Client: The target is an extradiol dioxygenase from Gammaproteobacteria.

Target sequence: MSDNHNENKATAIGINHIALEVDDIAEALAFYGAFLRFEVTHQDDDAAFVYLGDQFINFSRGRTQAPDARRHFGIAVDNKELVRHILERIGIELAESRFLNFLDPWGNRVEITTYTNIQFSKAESVLNGMGMGHLTKSDQALKELRDRGLAPEQTR

Starting minibinder: GDDDDDDDLAALFAEDSDFDFDFDFDELNKKAKKALKSPQRYVLVEVKDTKTNEEVTLVYDKKTGRFMSPSSFYKLLRAKRAAKQ

Structure prediction before any mutation:
């Protein structure tokens, strides 16, 4: 539990973005765009910013690392099973796991989660601005958020 | 050439594409012309497979002037990545 107005250190508010290294910006945008809808706010040959509401992915040209092993990041989506079907049709190797987890062509490990069922919650104004105001949380996810004092205010 | 010469869909697709897709040639040509307005080399388009009546996502490559399935595009990316190693 964070202290309101505590001046002896800053409060971490969230993860604003993640940076991913890819070989080519146009290739990365087309690859991820085949199964995700997102907003591109900047693109040149060296970088692109891809917005997921009020958070973003920074694609940077130039892969300097080996393929990810356990390191990964998660993207919450409205329809995880649709993403699974698209990835299967693309022919991407899916790990044997109950999680939807894959390596992109450049070695970044990505996990896909369903917004409805996780403790992650976006502000209603952000969802409305994304045209996703219809998204809701499952009763179980809301219970888990309430247990931590983090459930959204009731709005109708 | 004459625009009504031949509605050969295979000519619009990259070399390794499956020929048994059944798309409307005029729809594909309109999508390709529209894609030229994008600054991106690769443009995602949705077209109907007239055999199954399902919407299909394709990747248009402005450099080659050809369409690819997302699967063929993924294979291309893997091949390019392997060649760098």
């Amino acid at each position: 539990m964070s202290d309101n107005h505590n001046e002896n250190k800053a409060t971490a508010i969230g993860i604003n973005h993640i940076a991913l290294e890819v070989d080519d910006i146009a290739e990365a945008l087309a690859f991820y765009g085949a199964f995700l809808r997102f907003e591109v706010t900047h693109q040149d040959d060296d970088a692109a910013f891809v917005y997921l509401g009020d958070q973003f992915i920074n694609f940077s040209r130039g892969r300097t690392q080996a393929p990810d092993a356990r390191r990964h990041f998660g993207i919450a989506v409205d329809n995880k099973e649709l993403v699974r079907h698209i990835l299967e049709r693309i022919g991407i190797e899916l790990a044997e796991s109950r999680f939807l987890n894959f390596l992109d062509p450049w070695g970044n490990r990505v996990e896909i989660t369903t917004y409805t069922n996780i403790q992650f919650s976006k502000a209603e104004s952000v969802l409305n601005g994304m045209g996703m105001g219809h998204l809701t949380k499952s009763d179980q996810a809301l219970k888990e958020l309430r247990d931590r004092g983090l459930a959204p205010e009731q709005t109708r | 050439g004459d625009d009504d010469d031949d509605d050969d869909l295979a000519a619009l697709f990259a070399e390794d594409s499956d020929f048994d897709f059944d798309f409307d040639f005029d729809e594909l040509n309109k999508k390709a012309k529209k894609a030229l307005k994008s600054p991106q080399r690769y443009v995602l388009v949705e077209v109907k497979d007239t055999k199954t009546n399902e919407e299909v996502t394709l990747v248009y490559d402005k450099k080659t002037g050809r369409f690819m399935s997302p699967s063929s595009f993924y294979k291309l990316l893997r091949a390019k990545r392997a060649a760098k190693q």

Consultant: Every structure and every effect on binding here is a computed prediction, not a measurement.

Client: The first trial is Pro70Met, in the binder's third helix. What happens?

Consultant: Predicted affinity rises. Proline touches only the target's Ile90, whereas methionine keeps that contact and also reaches Ala34. A longer, flexible nonpolar side chain probably covers this hydrophobic patch more fully. Elsewhere, the binder's Arg81 no longer has its charge close to the like charge of the target's Arg63, which may also help. This design becomes the running best.

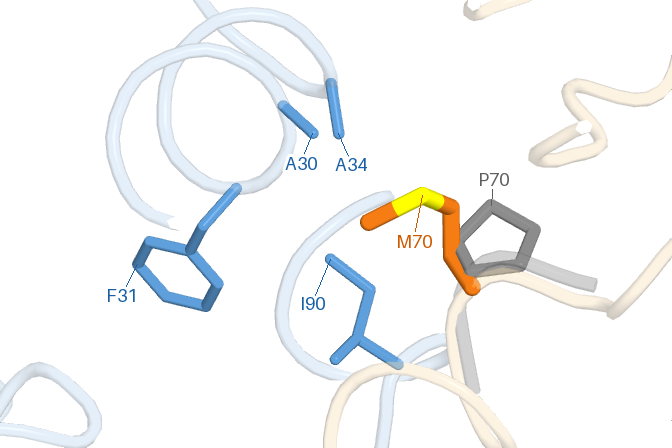
Pro70Met beside the target's Ala30, Phe31, Ala34 and Ile90, with the old side chain gray, the new one orange and target residues blue. Dashes in these pictures mark polar contacts in a single prediction; the text counts only contacts that most of the models share.

Client: What about Asp8Glu, in the binder's first helix?

Consultant: Predicted affinity holds steady. The substitution lengthens the side chain and keeps its negative charge, and neither version makes lasting contact with the target. Asp8 stays.

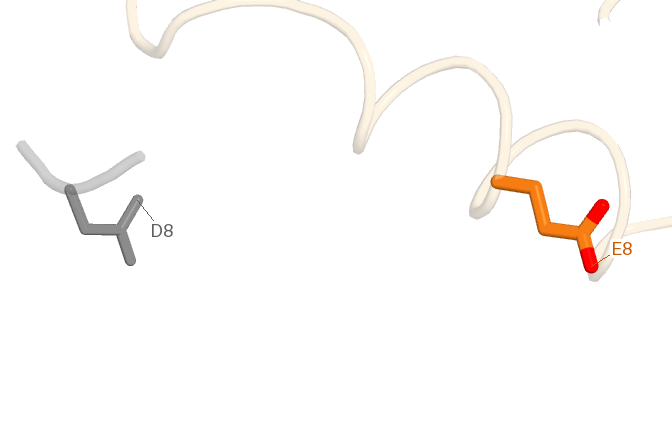
Asp8Glu, with the old binder laid onto the new pose and no target residue near enough to draw.

Client: And Ser71Lys, next to the new methionine?

Consultant: There is no real change in predicted affinity. Serine rests against the target's Ile90 and hydrogen bonds to its backbone. Lysine loses the bond but still lies against Ile90, so either the bond contributes little or lysine's long carbon chain makes up for it. The running best keeps serine.

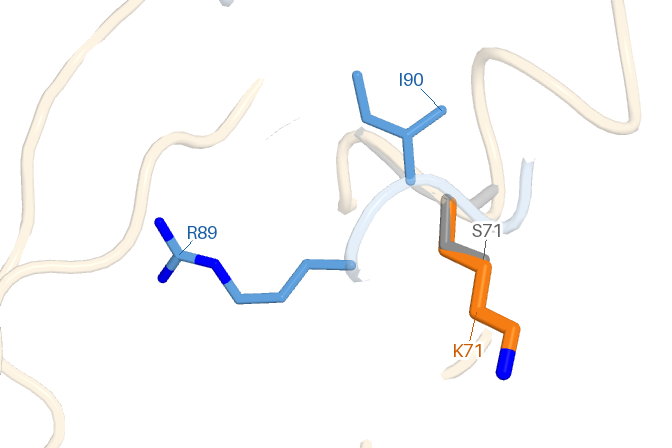
Ser71Lys with the target's Arg89 and Ile90.

Client: Suppose Tyr42Leu, in the binder's first strand, comes with Arg81His in the third helix.

Consultant: Predicted affinity rises, and both are carried forward in the new running best. Leucine covers the same target residues as tyrosine, Ala26, Glu27 and Ala30, so that helical surface does not seem to need an aromatic ring. Histidine keeps arginine's contacts with the target's Asp23, Arg63 and Trp106, but holds Asp23 through a hydrogen bond instead of a salt bridge. A mostly neutral ring may suit a spot bordered by both an acid and a base.

The binder's Arg41 also gains a salt bridge to the target's Asp24 and a contact with Ala26. Its Arg78 reaches the target's Pro105, while its Lys84 stops resting against Asp23. Since the substitutions arrive together, neither can be given the credit.

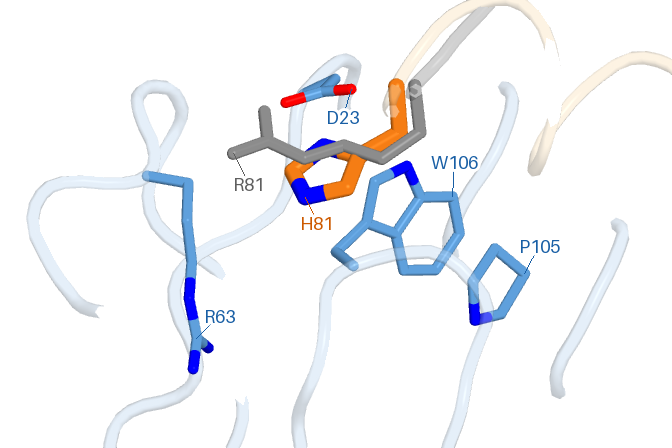
Arg81His among the target's Asp23, Arg63, Pro105 and Trp106.

Client: How does Glu55Leu fare, in the binder's second strand?

Consultant: It leaves predicted affinity about where it was. Glutamate has no consistent partner on the target, and leucine only grazes Arg89. So glancing a contact probably buries too little nonpolar surface to matter, and Glu55 remains.

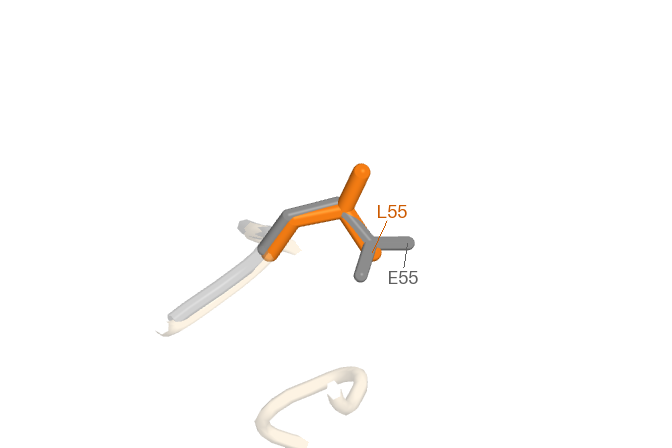
Glu55Leu, with no target residue close enough to be shown.

Client: Take Ala11Gly in the first helix, together with Leu44Pro in the first strand.

Consultant: Predicted affinity falls. Position 11 is off the interface with either residue. Leu44 lies across the target's Ala30 and Gly33, whose small size lets a side chain come close to the helix, and proline retains only Ala30. The binder's Leu42 also loses the target's Ala30, and its Tyr74 loses Gly91.

Proline is shorter and lacks the backbone NH used in strand pairing, which makes it the likelier cause. Glycine can destabilize a helix, though, and the pair does not separate these effects. Neither is kept.

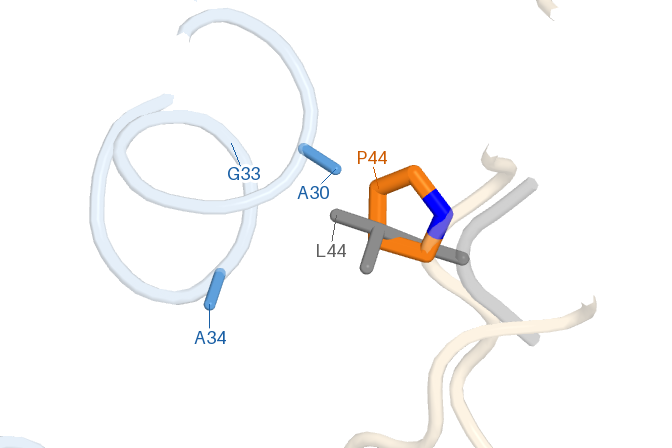
Leu44Pro facing the target's Ala30, Gly33 and Ala34.

Client: What comes of Gln40Tyr, in a binder loop, with Phe73Leu in the third helix?

Consultant: The pair lowers predicted affinity. Gln40 hydrogen bonds to the target's Gln43, whereas tyrosine merely leans against it. Phe73 spreads over the target's Glu27, Ala30 and Phe31, but the smaller leucine just brushes Ala30. The binder's Leu77 loses its contact with Phe31 too. The missing hydrogen bond, the thinner hydrophobic packing or both could be responsible. The running best stands.

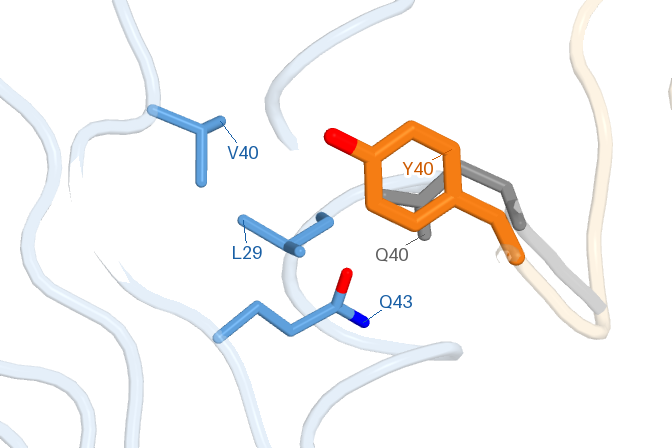
Gln40Tyr near the target's Leu29, Val40 and Gln43.

Client: And if Ser71Lys is paired with Asp3Lys, near the binder's N terminus?

Consultant: Predicted affinity is essentially unchanged. The charge reversal at position 3 occurs away from the target. Lys71 again replaces the hydrogen bond to the backbone of the target's Ile90 with side-chain contact, and the binder's Arg78 slips off the target's Pro105 at no evident net cost. Neither substitution is adopted.

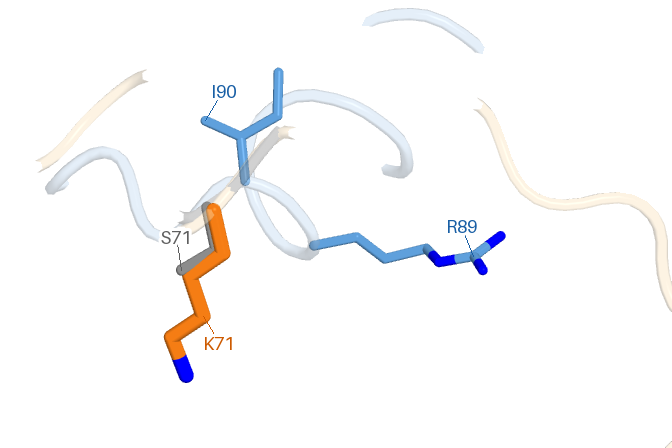
Ser71Lys alongside the target's Arg89 and Ile90.

Client: What does Asn29Arg, in the second helix, do together with Glu55Leu?

Consultant: Predicted affinity stays level. Neither asparagine nor arginine at 29 engages the target, so the added charge has no partner there. Leu55 once more only skims the target's Arg89. The running best remains as it is.

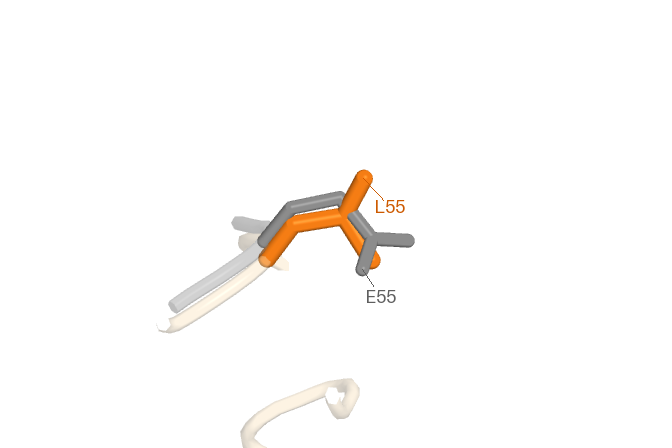
Glu55Leu, without any target residue in drawing range.

Client: Consider Tyr74Asp with His81Asn, both in the third helix.

Consultant: Here predicted affinity falls. Tyr74 fits against a largely nonpolar patch formed by the target's Phe31, Ile90, Gly91, Ile92 and Pro105. Aspartate reaches only Ile90, and its charge is a poor match for such surroundings. Asn81 gives up histidine's hydrogen bond to the target's Asp23 and its contacts with Arg63 and Trp106, bonding instead to the backbone of Pro105.

The binder's Arg78 gains a hydrogen bond to the backbone of the target's Leu103, but the new bonds apparently do not repay what is lost. Either substitution could contribute, and both are dropped.

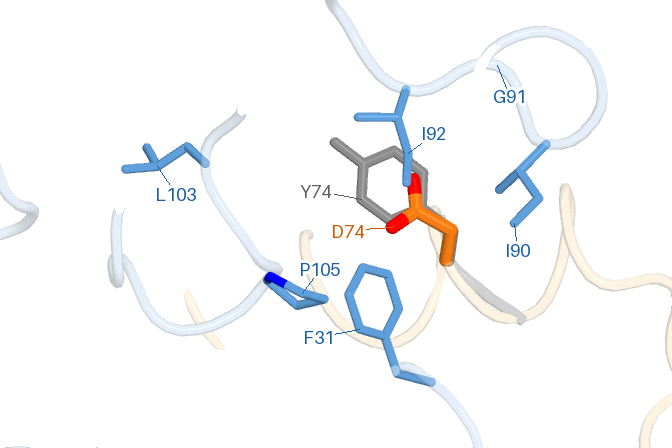
Tyr74Asp with the target's Phe31, Ile90, Gly91, Ile92, Leu103 and Pro105.

Client: What about Tyr74Met on its own?

Consultant: It also brings predicted affinity down. Methionine keeps the target's Phe31 and Ile90 but misses Gly91, Ile92 and Pro105. Nearby, the binder's Ser71 loses its hydrogen bond to Ile90, Leu77 loses Phe31, and Arg78 leaves Pro105 to bond with the backbone of Gly91. The binder's Lys84 regains contact with the target's Asp23.

This trial isolates position 74 and suggests that being nonpolar is not enough there. Tyrosine's broad ring seems both to fill the patch and to keep its neighbours seated, so it stays.

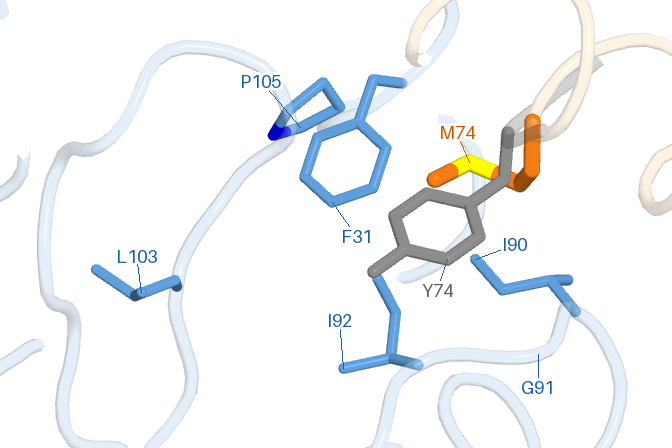
Tyr74Met against the target's Phe31, Ile90, Gly91, Ile92, Leu103 and Pro105.

Client: How about Phe23Leu and Thr50Leu, both in binder loops?

Consultant: They make no appreciable difference to predicted affinity. One removes an aromatic ring and the other a hydroxyl, but neither position has a persistent contact with the target before or after. They are not carried forward.

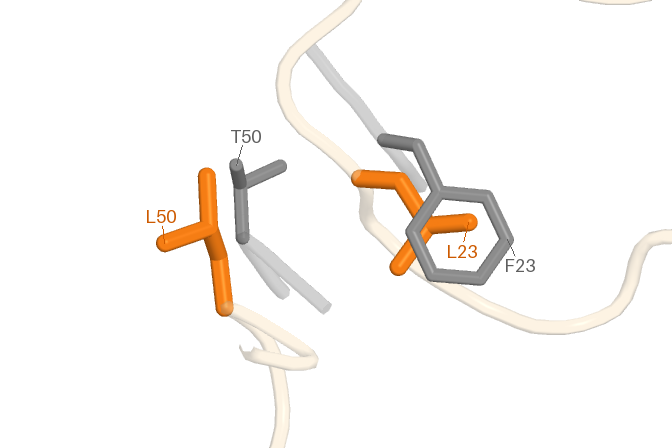
Phe23Leu and Thr50Leu, with no target residue near enough to appear.

Client: And Ser71Lys combined with Lys80Arg, further along the same helix?

Consultant: Predicted affinity comes out about the same. Lys71 makes its familiar exchange at the target's Ile90, from backbone hydrogen bond to side-chain contact. Arg80 preserves the salt bridge that lysine forms with the target's Glu27, which suggests that either positive side chain can serve. The running best retains Ser71 and Lys80.

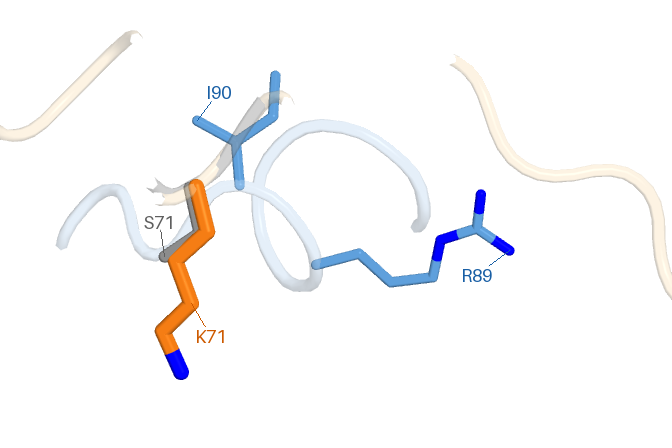
Ser71Lys next to the target's Arg89 and Ile90.

Client: What happens with Glu46Asp, in the first strand?

Consultant: Predicted affinity is flat. Although this strand meets the target through the binder's Leu42 and Leu44, position 46 makes no regular contact with either acid in place. Shortening it changes nothing evident, and Glu46 stays.

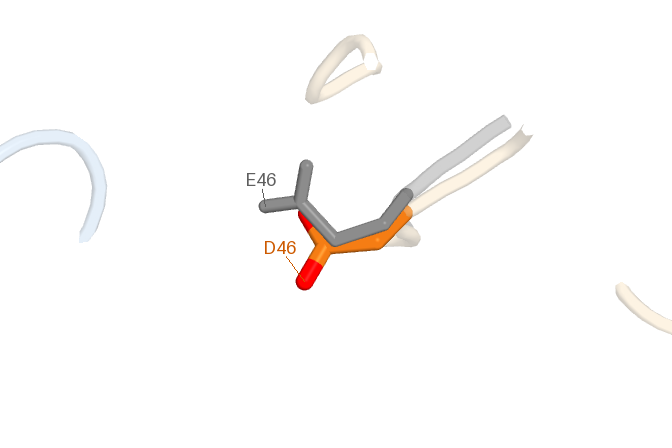
Glu46Asp, with no target residue close enough to draw.

Client: What is the effect of Leu77Phe, in the third helix?

Consultant: Predicted affinity falls sharply. Leucine nestles among the target's Glu27, Phe31, Pro105 and Trp106, while phenylalanine keeps only Glu27. The binder's Tyr74 also loses the target's Gly91, and its Arg78 loses Pro105. A larger side chain making less contact suggests a problem of shape: the rigid ring probably cannot enter the space that branched leucine fills, and it unsettles the neighbouring residues. Leu77 is retained.

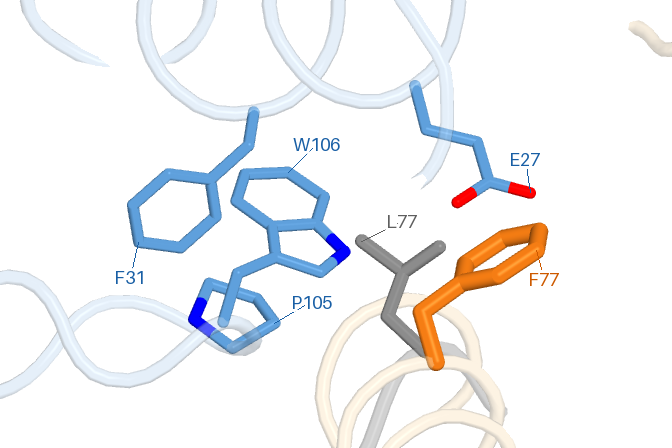
Leu77Phe with the target's Glu27, Phe31, Pro105 and Trp106.

Client: Suppose Tyr74Gln and Lys80Gln are made together in that helix.

Consultant: The result is a large fall in predicted affinity. Of the target patch that tyrosine covers, Gln74 touches only Phe31, leaving Ile90, Gly91, Ile92 and Pro105. Uncharged Gln80 cannot form the salt bridge and is left with a faint contact to the target's Glu27. The loss at 74 fits the pattern seen with aspartate and methionine, but the share due to the salt bridge cannot be separated out. Neither is kept.

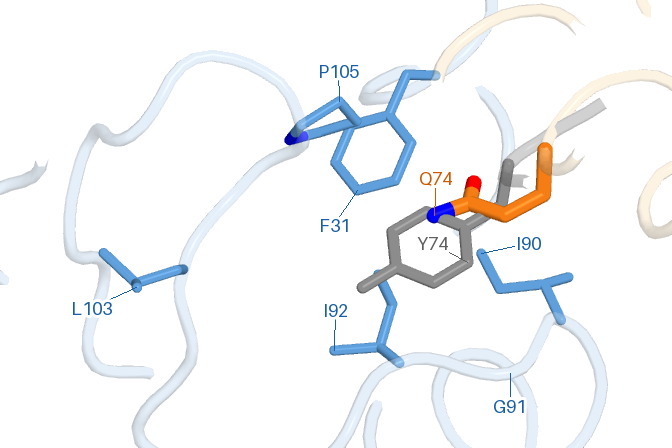
Tyr74Gln beside the target's Phe31, Ile90, Gly91, Ile92, Leu103 and Pro105.

Client: And Leu12Tyr, in the first helix?

Consultant: Predicted affinity hardly moves. Neither side chain settles against the target. The binder's distant Lys84 picks up contact with the target's Asp23, with no evident benefit, so the running best keeps Leu12.

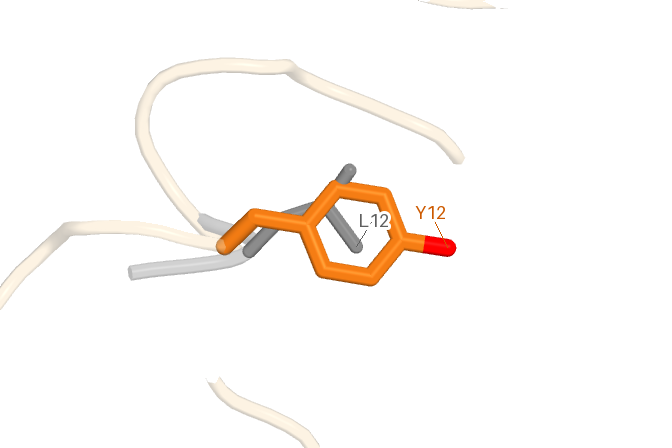
Leu12Tyr, with no target residue within drawing distance.

Client: What about Phe21Tyr, in a binder loop?

Consultant: It leaves predicted affinity much the same. The ring has no stable contact with the target in either form, and the added hydroxyl finds no lasting partner there. Phe21 stays.

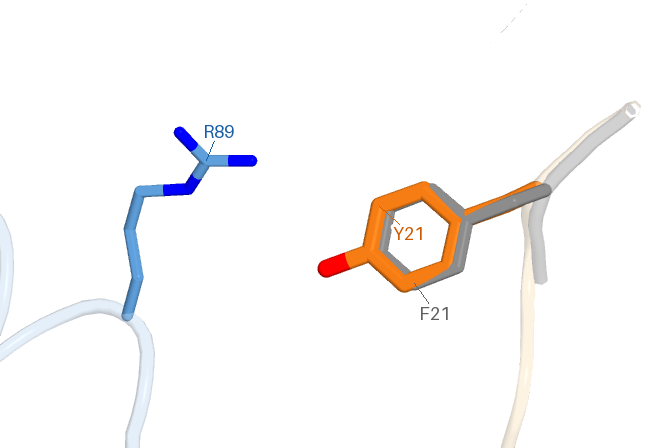
Phe21Tyr and the target's Arg89.

Client: Which design comes out best overall?

Consultant: The one carrying Pro70Met, Tyr42Leu and Arg81His. Its predicted affinity is far above that of the starting design, and its interface is modelled with confidence.

Final sequence: GDDDDDDDLAALFAEDSDFDFDFDFDELNKKAKKALKSPQRLVLVEVKDTKTNEEVTLVYDKKTGRFMSMSSFYKLLRAKHAAKQ

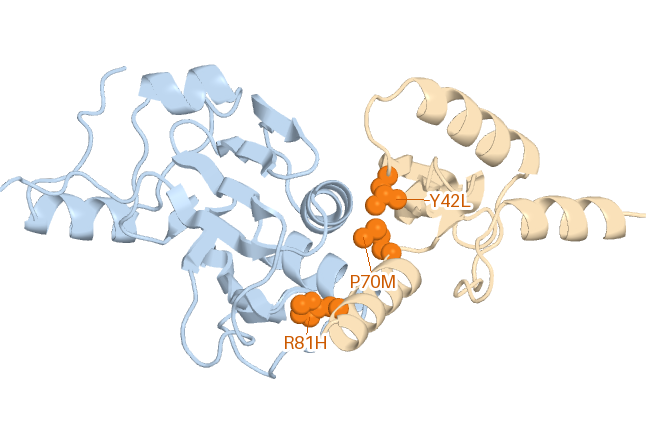
The whole final complex, with the target pale blue, the binder pale orange and side chains that differ from the start as orange spheres.

Client: So what does this target want from a binder?

Consultant: The predictions favor a closely fitted hydrophobic centre, supplied mainly by the binder's third helix. The clearest preferences are tyrosine's broad ring at 74, over the target's Phe31, Ile90 to Ile92 and Pro105, and a compact leucine at 77, against Phe31, Pro105 and Trp106. They also favor methionine over proline at 70, spanning the target's Ala34 and Ile90. The binder's Phe73, Leu42 and Leu44 complete the cover of the target helix around Ala30, though the evidence for these comes from paired substitutions.

Around that centre, the favored design matches the target's polar groups. Lysine or arginine at binder position 80 pairs with the target's Glu27, His81 bonds to Asp23, and Gln40 bonds to Gln43. The binder's Arg41 and Glu54 form salt bridges with the target's Asp24 and Arg89, although neither is tested by substitution. Position 71 accepts serine or lysine, and substitutions away from the interface offer no predicted gain.

The predictions argue most directly against phenylalanine at 77 and against giving up the ring at 74. With less certainty, they also disfavor proline at 44, a smaller side chain at 73 and the loss of positive charge at 80.